# Designing an antibody against a Deinococcus mRNA interferase

The target is an mRNA interferase from Deinococcus: MVIQRGDIWWVDLGEPVGSRPGFRRPVLVIQADSYNRSGLNTVLTAILSSKEVLANAPGNVLLEPEQTRLPKPSVVNVTSLQVVNKSEFLDYVHTLSLLDMRAVDAGLRLVLGL

The starting Fv, with heavy (HC) and light (LC) chains each numbered sequentially: VH: EVQLVQSGAEVKKPGASVKVSCKASGYNFTILFMYWVRQAPGQGLEWIGEIWPEEDYTNFNEKFKSRATLTVDTSTSTAYLELSSLRSEDTAVYYCARNGAMEYWGQGTLVTVSS VL: DIQMTQSPSSLSASVGDRVTITCKASQNIDEALAWFQQKPGKAPKGLIRSANTLLSGVPSRFSGSGSGTDFTLTISSLQPEDFATYYCQQSYSSVWTFGQGTKVEIK

All structures and binding outcomes here come from prediction, not measurement.

## LC CDR1 and the surrounding loops

The first variant changes HC glycine 100 to proline and LC aspartate 30 to glycine. Gly100 grazes target Tyr92 and Val93, while Asp30 rests against target Leu98 and hydrogen-bonds to its backbone. With these replacements, predicted affinity falls sharply. No reliable pose emerges, and either change could be responsible.

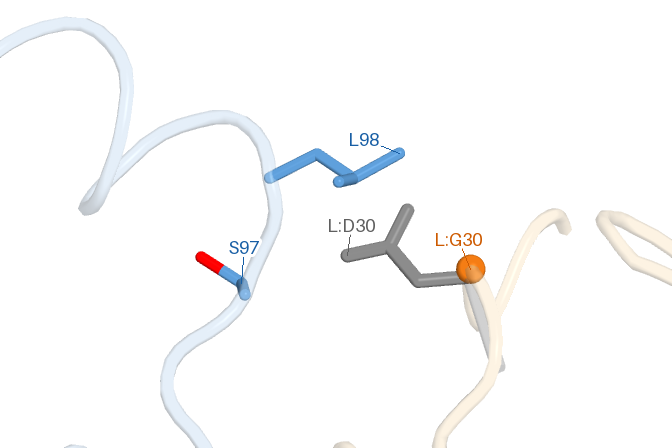
LC aspartate 30 to glycine, overlaid on the earlier pose near Ser97 and Leu98, with the old side chain gray, the new orange and target residues blue. Each close-up shows one of several predicted models, with close polar atoms joined by dashes; some don't hold up in repeat predictions, and the text doesn't count them.

Next, LC aspartate 30 to asparagine alters the same Leu98 contact alone. Against the incumbent, the computed outcome is strongly negative. The pose is uncertain. In this arrangement of the interface, a neutral amide may hold the target backbone less well than a carboxylate.

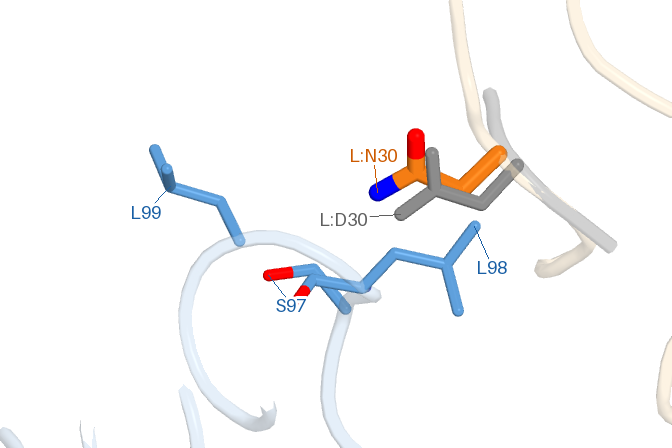
LC aspartate 30 to asparagine, near target Ser97, Leu98 and Leu99.

HC asparagine 59 to glycine is paired with LC serine 93 to glycine. Asn59 brushes target Arg69, to which Ser93 makes a backbone hydrogen bond. In the prediction, this looks like a wash. Gly59 has no steady contact, but Gly93 keeps the bond, which needs no side chain.

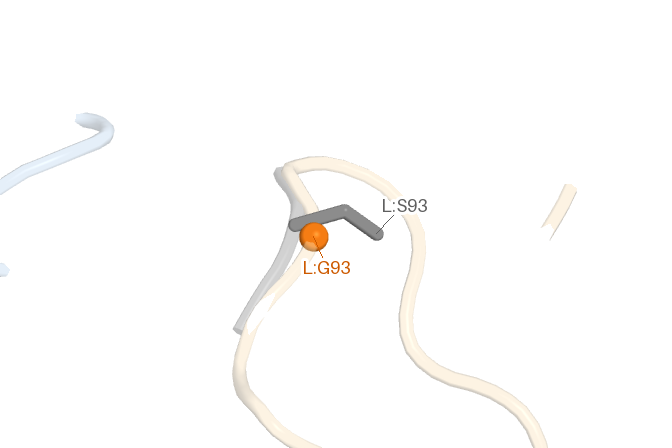
LC serine 93 to glycine, with no target residue close enough to draw.

Now take HC leucine 32 to phenylalanine with LC aspartate 30 to leucine. The old residues lie against target Asp91 and Leu98, respectively. This variant is predicted to bind far worse. It has no dependable pose. Leucine cannot reproduce the aspartate's hydrogen bond, though the ring's bulk may also contribute.

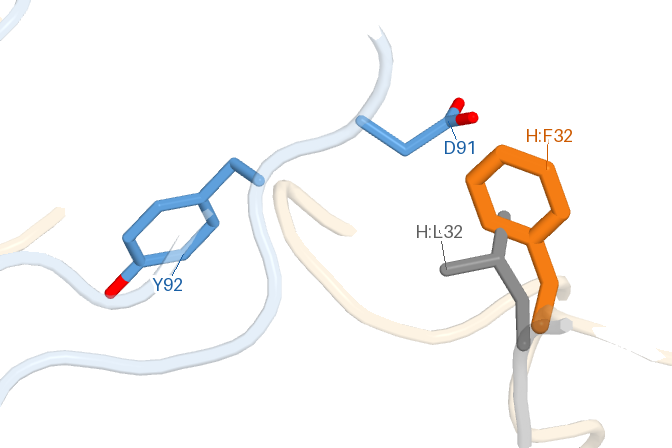
HC leucine 32 to phenylalanine, overlaid on the earlier pose near target Asp91 and Tyr92.

LC tyrosine 92 to phenylalanine removes a hydroxyl from a residue that skims target Ser97. It is expected to be neutral for binding. Phenylalanine makes the same light contact, suggesting that the hydroxyl contributes little.

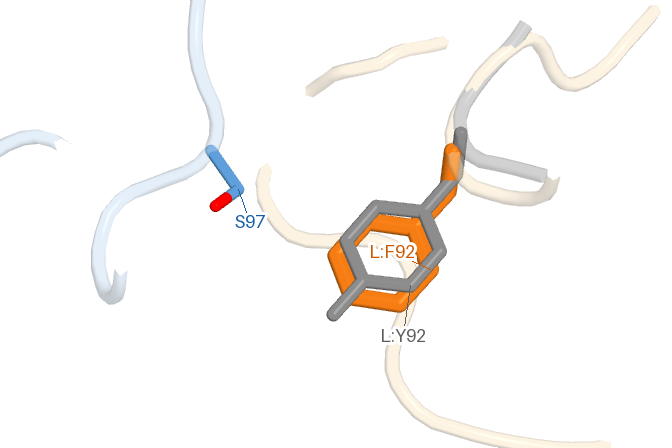
LC tyrosine 92 to phenylalanine, beside target Ser97.

## The two CDR1 loops

HC leucine 32 to isoleucine comes with HC phenylalanine 33 to asparagine. Leu32 touches target Asp91, and Phe33 leans on target Arg69. Predicted affinity holds. Ile32 retains its contact, while Asn33 hardly reaches Arg69. HC Glu50 now packs against Arg69, and HC Trp52 meets target Pro65 and bonds to the target Leu70 backbone, perhaps compensating for the missing ring.

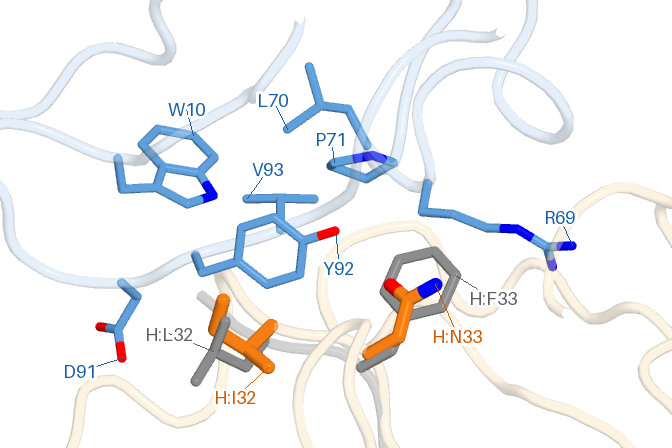
HC leucine 32 to isoleucine and phenylalanine 33 to asparagine, near target Trp10, Arg69, Asp91 and Val93.

The next variant makes HC leucine 32 to isoleucine alone, again at the Asp91 contact. The computed outcome is positive, and this becomes the incumbent. Ile32 reaches target Val93 as well as Asp91. HC Gly100 gains a backbone-to-backbone hydrogen bond with target Tyr92, HC Ala101 packs against that tyrosine, and HC Tyr57 meets target Pro71. Isoleucine's different branching may seat the loops better against the target strand. The comparison also suggests that Asn33 cancels this benefit.

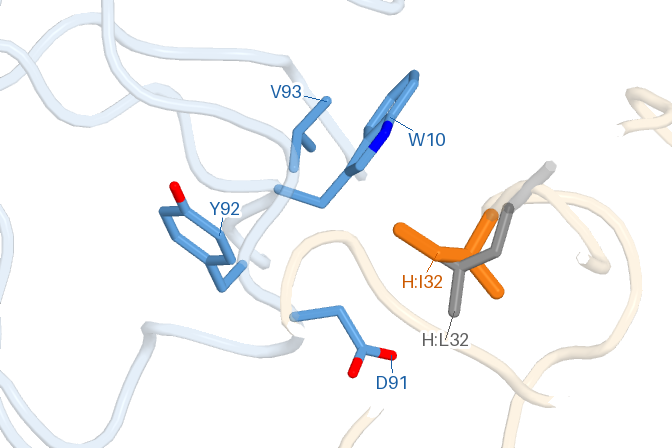
HC leucine 32 to isoleucine, near target Trp10, Asp91, Tyr92 and Val93.

LC aspartate 30 to tryptophan puts a large ring at the hydrogen bond to target Leu98. The model shows a big step backward. No pose is convincing, plausibly because the ring cannot accept that bond and may crowd the site.

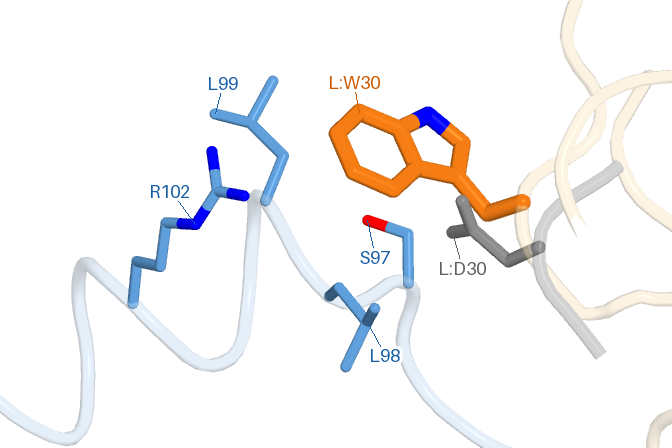
LC aspartate 30 to tryptophan, near target Ser97, Leu98, Leu99 and Arg102.

HC phenylalanine 33 to glutamate accompanies LC aspartate 30 to serine. In the incumbent, Phe33 lies against target Arg69 and Leu70, and Asp30 still holds Leu98. The variant is predicted to bind much worse. Although glutamate could in principle pair with arginine, no trustworthy pose forms, and the two effects cannot be separated.

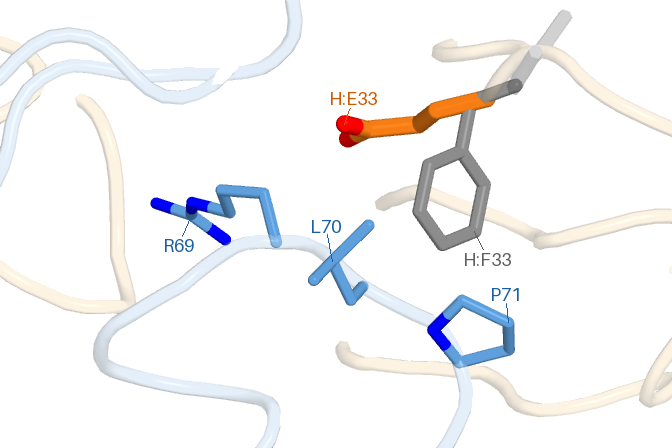
HC phenylalanine 33 to glutamate, near target Arg69, Leu70 and Pro71.

## The CDR2 and CDR3 loops

Consider HC asparagine 99 to glutamine with LC serine 94 to alanine. Asn99 lightly touches target Asp91 and Tyr92. Ser94 rests on target Glu66 and makes a backbone hydrogen bond to target Arg69. The pair is likely detrimental to predicted binding. Ala94 preserves both interactions, and Gln99 grazes Tyr92 and Val93. HC Trp52 gains packing on target Arg69 and Leu70, but HC Ile32 loses Val93, and HC Gly100 and Ala101 lose their hold on Tyr92. The longer glutamine may displace its loop, though it is not tested alone.

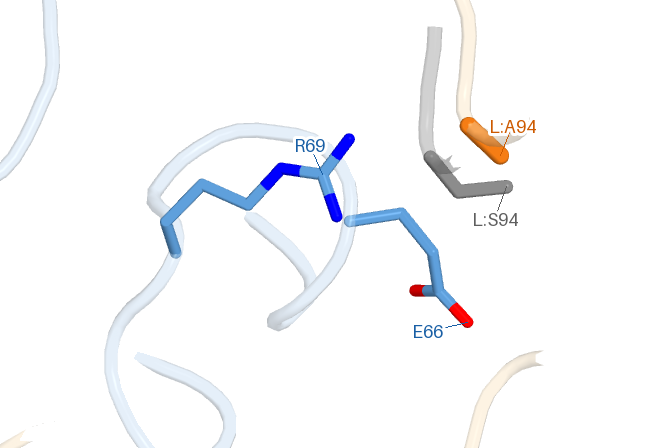
LC serine 94 to alanine, near target Glu66 and Arg69.

LC leucine 54 to proline changes a residue in marginal contact with target Val2. Modelled affinity stays level. Proline touches Val2 just as faintly, so this position probably carries little load.

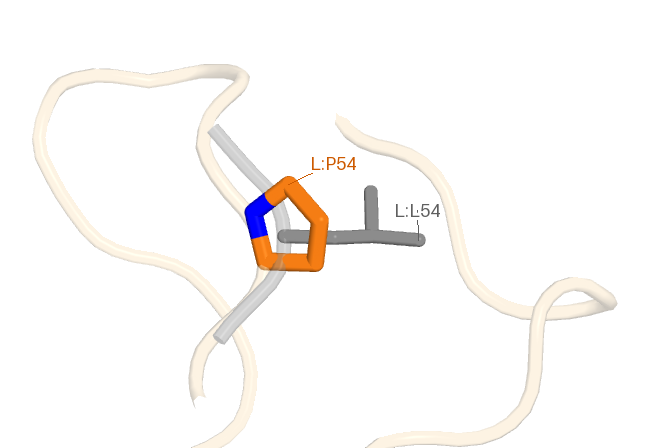
LC leucine 54 to proline, with no target residue close enough to draw.

HC tyrosine 57 to phenylalanine alters a ring resting on target Pro71. The computed outcome is flat. The contact loosens, perhaps at little cost because other HC CDR2 residues also cover that proline.

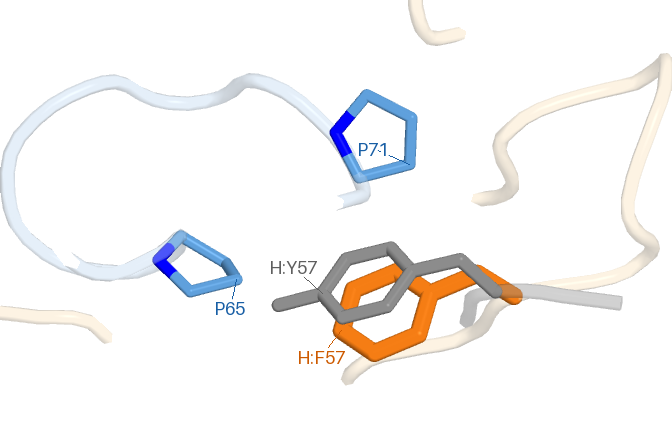
HC tyrosine 57 to phenylalanine, near target Pro65 and Pro71.

HC asparagine 59 to lysine joins LC serine 91 to leucine. The old residues only graze target Arg69 and His94, respectively. By prediction, this is a step backward. Lys59 barely reaches target Glu66, and Leu91 still only skims His94. Meanwhile, HC Ile32, Trp52 and Tyr57 lose their respective packing on target Val93, Trp10 and Pro71. Added bulk at either site may shift the HC.

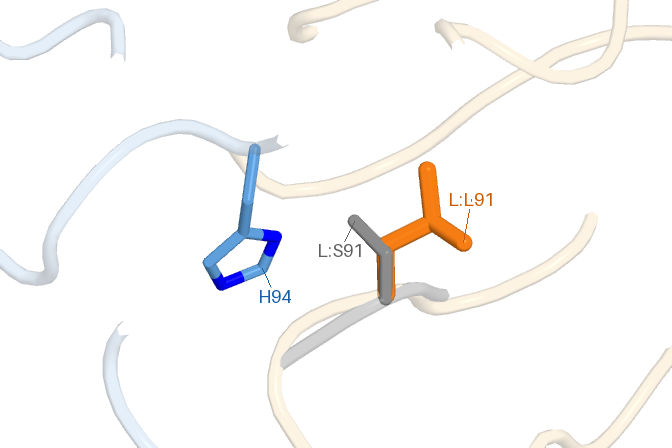
LC serine 91 to leucine, beside target His94.

## The loops around the target's strands

HC isoleucine 32 to proline is combined with LC aspartate 30 to asparagine. Ile32 packs against target Asp91 and Val93, and Asp30 bonds to the target Leu98 backbone. This variant is predicted to bind better, and both replacements pass into the new incumbent. Pro32 lies against target Trp10, which HC Ile31 releases. HC Phe33 leaves target Arg69 for Asp91 and Val93, HC Trp52 gains target Leu70, and Asn30 merely brushes target Ser97.

Asn30 alone fares very badly in the starting design, so context matters. Proline may reshape HC CDR1 so that the Leu98 bond becomes dispensable, but no variant isolates it.

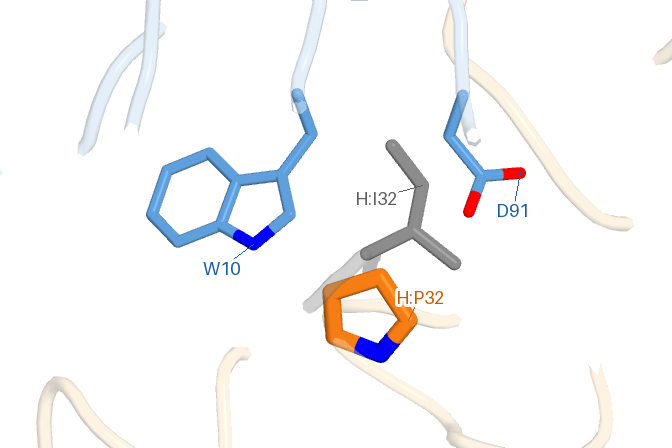
HC isoleucine 32 to proline, with the old binder overlaid on the new pose near target Trp10 and Asp91.

HC threonine 30 to asparagine changes a residue lying against target Arg24. It is likely neutral for predicted binding. Asparagine keeps the contact, suggesting that either small polar side chain serves.

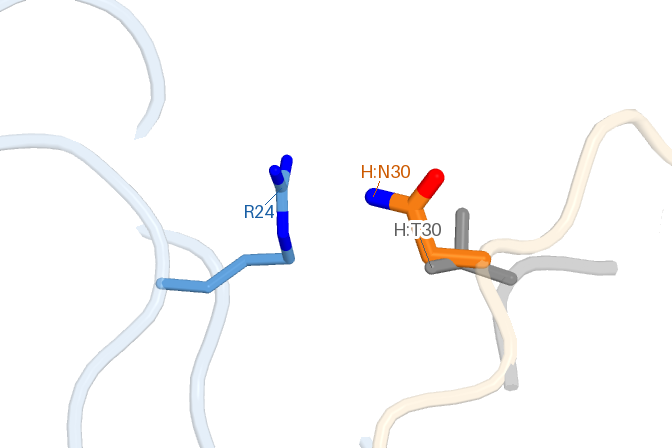
HC threonine 30 to asparagine, beside target Arg24.

HC alanine 101 to leucine enlarges a residue packed against target Tyr92. Predicted affinity drops steeply. Leu101 makes no steady target contact, probably because a space suited to a methyl group cannot take the longer chain.

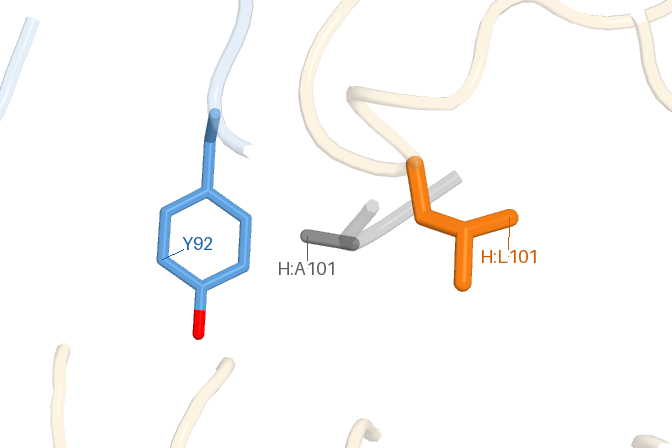
HC alanine 101 to leucine, beside target Tyr92.

## What the target wants

The best design carries HC Pro32 and LC Asn30, and is predicted to bind better than the start, with a confidently modelled interface: VH: EVQLVQSGAEVKKPGASVKVSCKASGYNFTIPFMYWVRQAPGQGLEWIGEIWPEEDYTNFNEKFKSRATLTVDTSTSTAYLELSSLRSEDTAVYYCARNGAMEYWGQGTLVTVSS VL: DIQMTQSPSSLSASVGDRVTITCKASQNINEALAWFQQKPGKAPKGLIRSANTLLSGVPSRFSGSGSGTDFTLTISSLQPEDFATYYCQQSYSSVWTFGQGTKVEIK

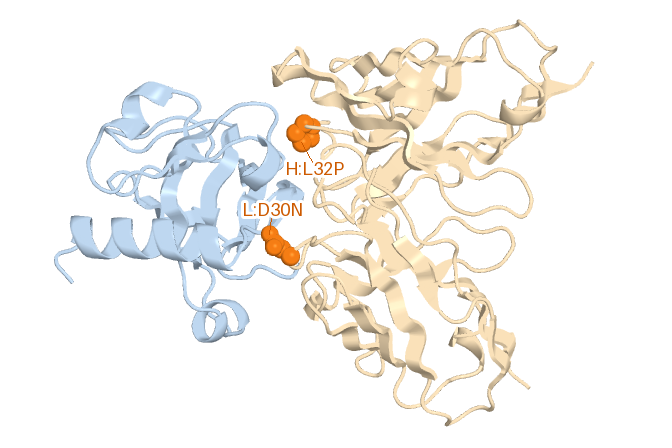
The final complex, with the target pale blue, the binder pale orange and side chains that differ from the start as orange spheres.

The predictions favor a close fit along the target strand from Asp91 to Val93. HC Arg98 supplies a positive charge for Asp91, and HC Phe33 lays a ring over Asp91 and Val93. Small residues suit HC CDR3, where Gly100 bonds to the Tyr92 backbone and Ala101 fits against that residue. Nearby, compact HC Pro32 and aromatic HC Trp52 cover target Trp10. Trp52 also reaches target Leu70 and Pro71.

Charged and polar groups complete the modelled interface. HC Glu55 pairs with target Lys72 and LC Arg49 with target Asp7. The hydroxyl-bearing LC Ser50 and Thr53 hydrogen-bond to target Thr95 and Gln4, respectively.

LC positions 54 and 92 and HC positions 30 and 57 tolerate the replacements tried. The predictions argue against bulk at HC 101 and, less certainly because the changes are paired, at HC 59, HC 99 and LC 91. They also favor keeping aspartate at LC 30 unless the rest of the interface changes with it, as it does when asparagine accompanies HC Pro32.